Student: The target is a bacterial carrier domain-containing protein, with this sequence: MQVTALDIPAQIRTYITHNLLFGDESLIYSDEDSFLERGIVDSLGVIELVTFLEAQFGISVADHELIPENFDSVKNLAEYVARKLETATLAEAPRSSFDLGEAYAGP

The starting design is a 65-residue minibinder: SERAAAEYMALAMVQGFPEEERRAKELIRRGDYEALFRFIRENFGGEEYREAFERFERIYRRLMQ

Modelled complex:
């Protein structure tokens, strides 16, 4: 339950290492390493990250949020996800948002 | 901002292509986002990059509004 927020950087690092770097942990030296400067992620990798973040954490990534301050390092991604989860939890759980009919629209 | 997102996506799309990276960086430095869009479309508008290019195109169109 509370594990998700505390483990966000680890989940992101694991995904990137295994799925974008094919297990090569040497390519991410620290959570602060710039993905663009290190040549780790290109546009296809950005799209895969968006898909992963949305599926894994249940957030929605808007186009204008695809900026280096949010996406260019493990640290940036983790902080972005944490902000989105906190905001989404407060915003998406109002009393009226789950009124009749909408609860059955699926995910 | 739309500008920052357009620049980021363009730099991500040219990642690994030194000549295209140099050109994109020059266009970003000059603030010529119309030329940047045309350049990215010409080189990365194909099926291989469809979703990435579609996001870039949406960001660009909002920037130019």
């Amino acid at each position: 339950m509370q594990v998700t927020a505390l483990d966000i950087p680890a989940q992101i690092r694991t995904y990137i290492t295994h799925n974008l770097l094919f297990g090569d942990e040497s390519l991410i030296y620290s959570d602060e390493d710039s993905f663009l400067e290190r040549g780790i992620v290109d546009s296809l990798g950005v799209i895969e990250l968006v898909t992963f973040l949305e599926a894994q954490f249940g957030i929605s990534v808007a186009d204008h949020e695809l900026i280096p301050e949010n996406f260019d390092s493990v640290k940036n991604l983790a902080e972005y996800v944490a902000r989105k989860l906190e905001t989404a939890t407060l915003a998406e759980a109002p009393r009226s948002s789950f009124d009749l009919g909408e609860a059955y629209a699926g995910p | 901002s739309e500008r920052a997102a357009a620049e980021y996506m363009a730099l991500a799309m040219v990642q690994g292509f030194p000549e295209e990276e140099r050109r994109a960086k020059e266009l970003i430095r000059r603030g010529d986002y119309e030329a940047l869009f045309r350049f990215i479309r010409e080189n990365f508008g194909g099926e291989e990059y469809r979703e990435a290019f579609e996001r870039f195109e949406r960001i660009y169109r909002r920037l130019m509004q």

Where do they meet?

Tutor: Every structure and effect here comes from computation, not experiment. The target offers a hydrophobic patch, including L36, V46, I47, L66, I67, P68 and F71, alongside the acidic D42, D63 and D72. The binder's helix 1 sets Y8 into that patch, and its A12 makes a backbone-to-backbone hydrogen bond with target S43. From helix 4, R55 and R58 reach target D63.

Student: What does the replacement R58->M do to the binder?

Tutor: R58 forms a salt bridge with target D63. With methionine, predicted affinity is lower. No reliable pose emerges, but a neutral side chain cannot keep that charge pairing, which is the likely cost.

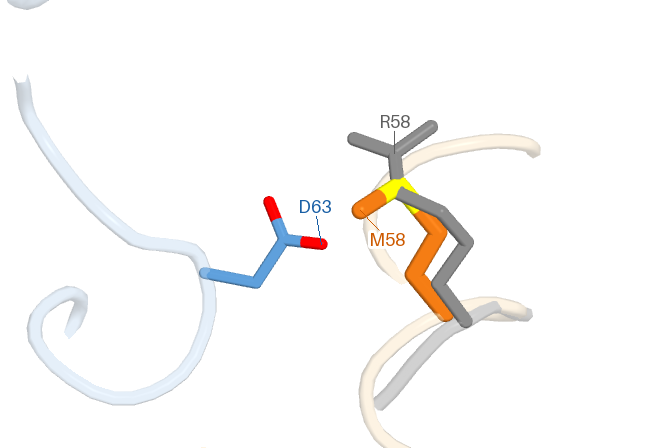
R58->M overlaid on the earlier pose near target D63, with the old side chain gray, the new one orange and target residues blue. Dashes in these pictures mark polar contacts in a single prediction; the text goes by what most predictions agree on, which may be fewer bonds.

Student: What about M9->D with Q15->V?

Tutor: M9 in helix 1 grazes target V46 and L66, while the loop residue Q15 rests on target G39 and D42. The pair is predicted to weaken binding greatly, and its placement is uncertain. Aspartate may put a charge beside hydrophobic surface, and valine lacks glutamine's polar reach, but either could be responsible.

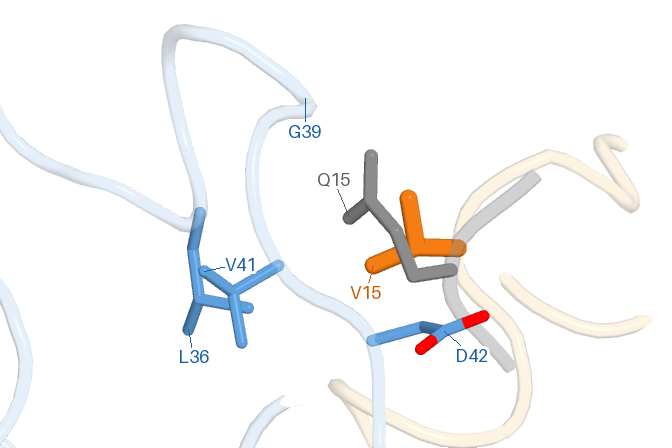
Q15->V overlaid on the earlier pose, with target L36, G39, V41 and D42.

Student: And A12->W with R55->D?

Tutor: A12 sits against target D42 and S43. R55 lies on target I47 and L66 and pairs with D63. Predicted affinity is far lower, with no dependable pose. Tryptophan probably crowds the spot where the backbones meet, and aspartate would face D63 with a like charge.

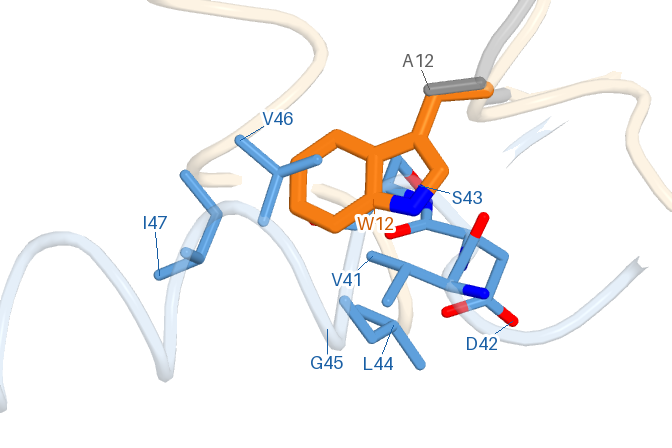
A12->W superimposed on the earlier pose, with target residues V41 through I47.

Student: How does a variant with A5->V and R55->Y fare?

Tutor: A5 in helix 1 touches target H64, and R55 again starts with its salt bridge to target D63. This variant is predicted to weaken binding. Its contacts are unclear, though tyrosine gives up the positive charge and branched valine may fit poorly against H64.

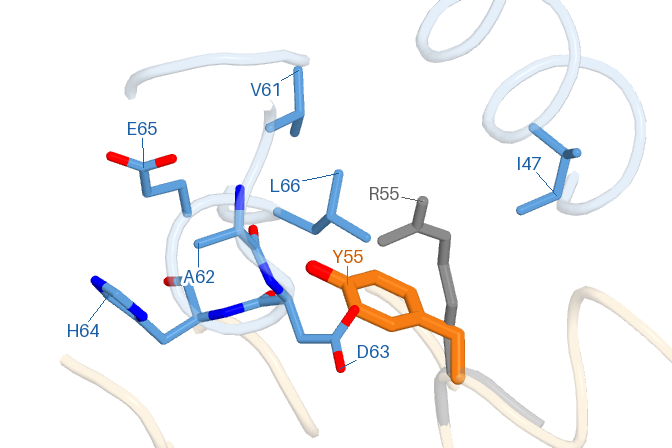
R55->Y placed on the earlier pose, with target I47 and V61 through L66.

Student: What happens with Y8->R and M9->Y?

Tutor: Y8 nestles among target L36, V46, L66, I67, P68, F71 and D72, whereas M9 only brushes V46 and L66. Predicted affinity is much lower, and no trustworthy pose results. A charge in that largely nonpolar patch is a plausible cause, although the bulkier residue at binder position 9 may contribute.

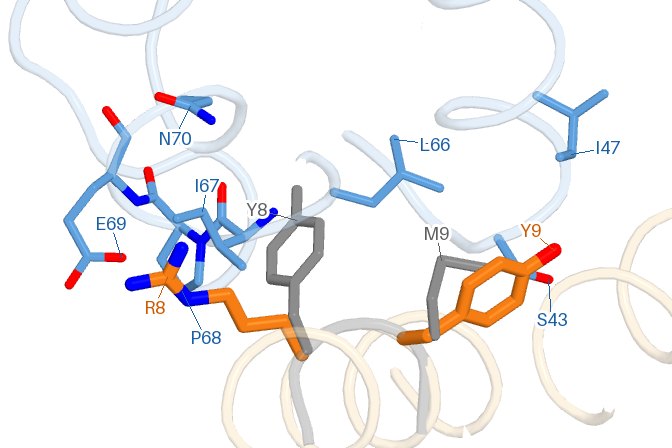
Y8->R and M9->Y overlaid on the earlier pose, with target S43, I47 and L66 through N70.

Student: What about E2->R alone?

Tutor: E2, near the start of helix 1, makes only glancing contact with target H64. The replacement is predicted to weaken binding sharply, leaving the binder's position uncertain. That faint contact does not explain so large an effect.

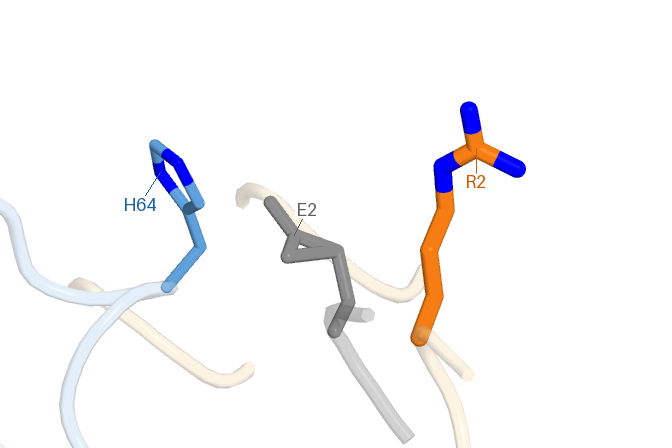
E2->R superimposed on the earlier pose, beside target H64.

Student: And A52->V with R55->K?

Tutor: Both lie in helix 4, A52 against target S43, and R55 against target I47, L66 and D63. Predicted affinity is lower, so the starting design is still the best design so far. Without a reliable pose the cause is a guess: valine may be too bulky, or lysine may keep the charge yet miss arginine's reach and hydrogen-bonding geometry.

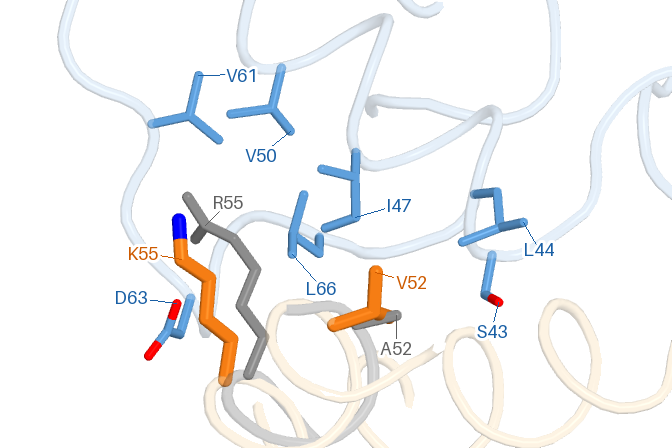
R55->K and A52->V on the earlier pose, with target residues including S43, I47, D63 and L66.

Student: What do A4->L and M13->F do?

Tutor: In helix 1, A4 touches target I67 and M13 touches target S43. Together the replacements are predicted to strengthen binding greatly, and both are carried forward. L4 and F13 keep the same partners. Leucine may cover hydrophobic I67 more fully, and phenylalanine may offer a firmer surface than flexible methionine, but their contributions cannot be separated.

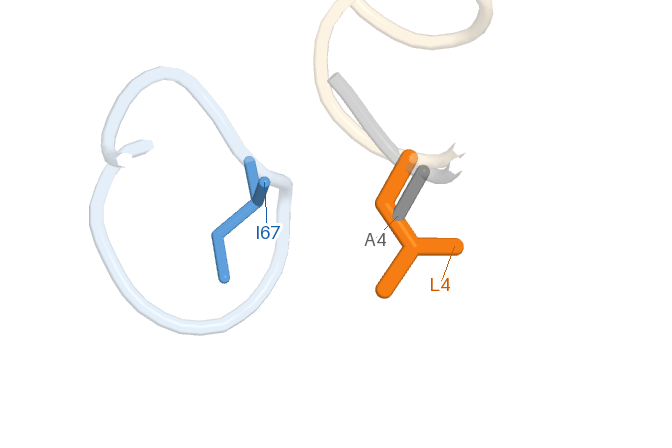
A4->L beside target I67.

Student: On that background, what does A5->M do?

Tutor: A5 lies against target H64. Predicted affinity is far lower than for the best design so far, and the variant has no convincing pose. Since the earlier variant containing valine here also lost ground, there may be room for only a small side chain.

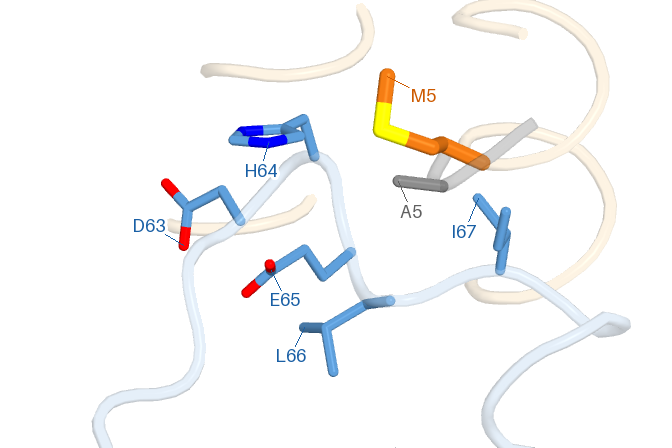
A5->M with target residues D63 through I67.

Student: What about Y8->F?

Tutor: In the best design so far, Y8 contacts target L36, I67, P68, F71 and D72 and hydrogen-bonds to the backbone of F71. With phenylalanine, predicted affinity is higher, and the replacement is kept. F8 loses the hydrogen bond but adds target V46 and L66, while binder Q15 gains a hydrogen bond to the backbone of target L36. Without its hydroxyl, the ring probably settles better into the hydrophobic patch.

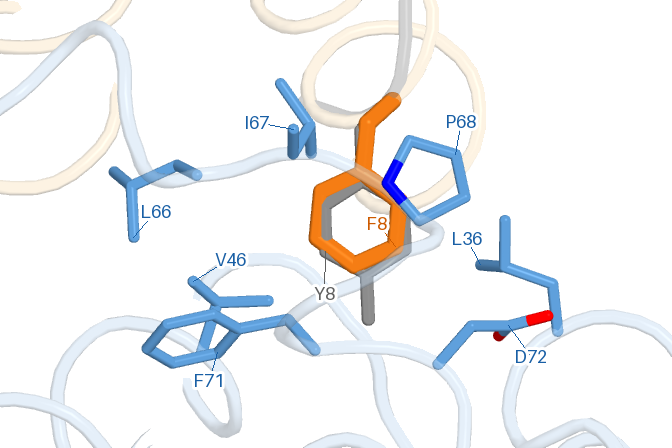
Y8->F among target L36, V46, L66, I67, P68, F71 and D72.

Student: And F8->S?

Tutor: F8 spans that patch, from target L36 and V46 across to F71. Serine is predicted to weaken binding severely. No pose is dependable, but such a small polar side chain would presumably leave the nonpolar surface uncovered.

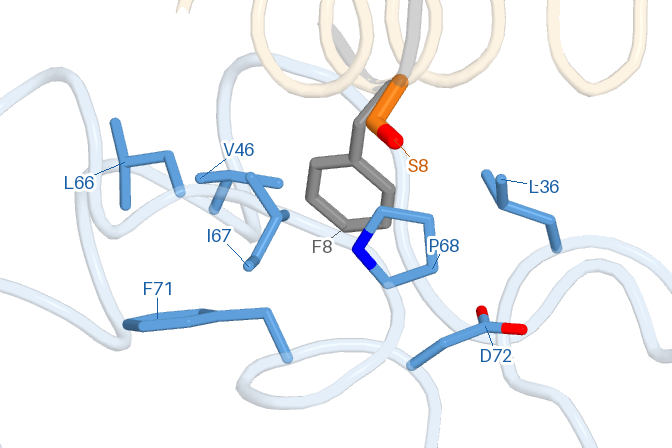
F8->S overlaid on the earlier pose, with target residues including L36, V46, L66 and F71.

Student: How do L11->R and G46->S fare together?

Tutor: L11 in helix 1 leans on target L36, and binder G46 lies in a loop with no consistent target contact. Predicted affinity is higher, so both join the best design so far. R11 still touches L36, S46 makes no steady contact, and binder M9 shifts from target V46 to L66. Arginine's aliphatic stem may preserve packing while its charge suits the acidic target, or serine may steady the loop. The contacts do not settle which matters.

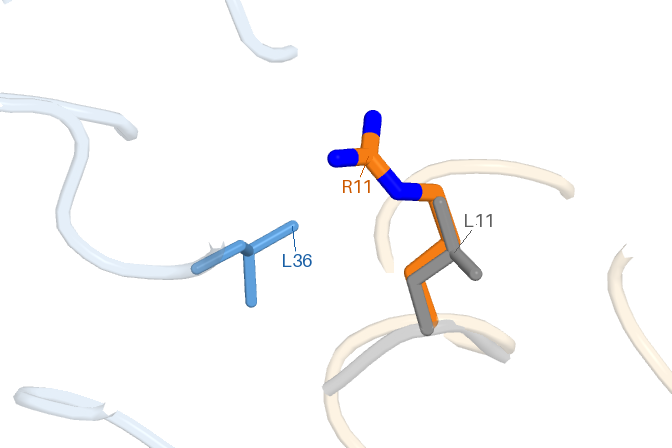
L11->R beside target L36.

Student: What does A52->S do?

Tutor: A52 now rests on target S43 and I47. This replacement is predicted to weaken binding. S52 keeps both neighbors, but binder R55 loses its packing on target D63 and a hydrogen bond to the backbone of target V61. A hydroxyl may be awkward beside I47 and nudge helix 4 out of place.

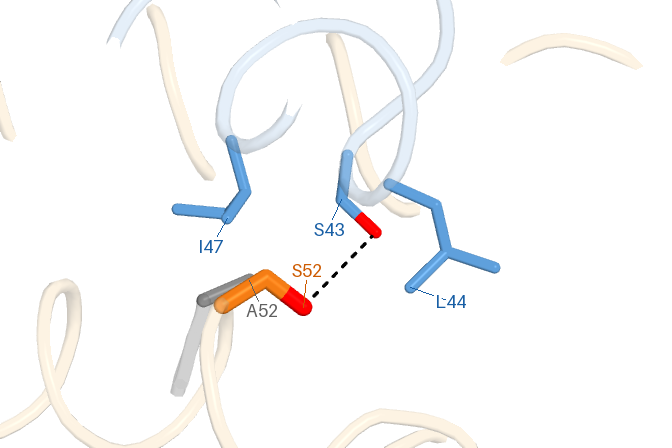
A52->S with target S43, L44 and I47.

Student: What about F8->E?

Tutor: The F8 ring lies among the target's hydrophobic side chains and also reaches its D72. With glutamate, predicted affinity is much lower and the pose is unresolved. Burying a carboxylate near another acid is probably costly. This fits the serine and arginine variants, which also remove the aromatic ring.

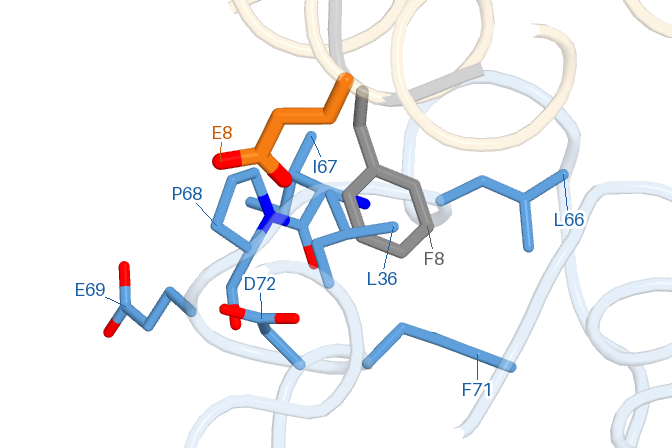
F8->E placed on the earlier pose, with target residues including L36, L66, F71 and D72.

Student: And Q15->E with E51->A?

Tutor: Q15 touches target G39 and D42, and E51 in helix 4 lies on target I47. The variant is predicted to weaken binding substantially. E15 keeps the same neighbors, while A51 hardly reaches I47. Binder R55 trades its packing on target D63 for I47 and L66, and binder A5 takes over from M9 against L66. Repulsion between E15 and D42 is a plausible cause, as is the packing lost at binder position 51.

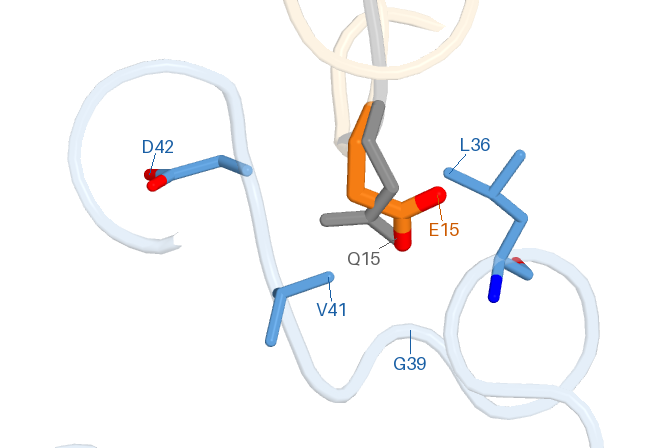
Q15->E with target L36, G39, V41 and D42.

Student: What happens with A12->V and A52->I?

Tutor: A12 meets target D42 and S43, and A52 meets target S43 and I47. Here predicted affinity is far lower. The new residues keep those contacts, including the backbone hydrogen bond, and V12 adds target V46, but binder F8 loses target V46 and D72. The extra bulk around S43 may prop the ring away from its patch, so a contact gained locally can come at a cost elsewhere.

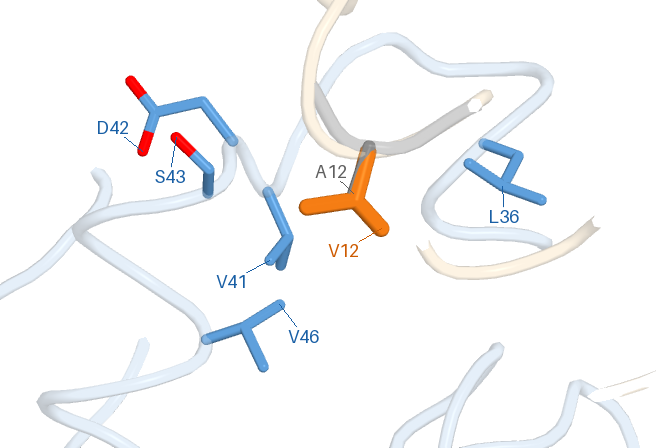
A12->V with target L36, V41, D42, S43 and V46.

Student: Which design is best overall?

Tutor: The one carrying A4->L, Y8->F, L11->R, M13->F and G46->S, whose predicted affinity is far higher than that of the start and whose interface is modelled with confidence. Its sequence is: SERLAAEFMARAFVQGFPEEERRAKELIRRGDYEALFRFIRENFGSEEYREAFERFERIYRRLMQ

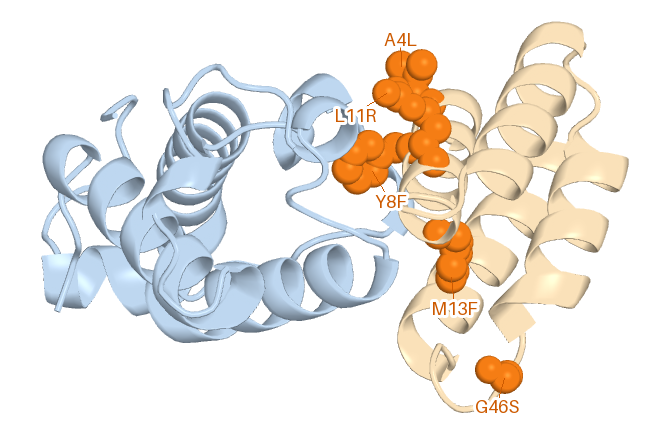
The whole final complex, with the target pale blue, the binder pale orange and side chains that differ from the start as orange spheres.

Student: So what does this target want from a binder?

Tutor: The predictions favor an aromatic ring at binder position 8, phenylalanine over tyrosine, in the patch around target L36, V46, L66 and F71. Along the same helix they favor hydrophobic L4 and F13, against target I67 and S43, and also R11 together with the loop residue S46, though each pair is supported only as a pair.

They favor keeping alanine at binder positions 5, 12 and 52, where the chains appear to approach closely, and arginines at 55 and 58 to pair with target D63. Binder Q15 and E51 seem best retained, although neither is changed alone. What they disfavor is a small or charged residue at position 8, extra bulk at those alanines, arginine at position 2 for unclear reasons, and probably any new acid facing target D42 or D63.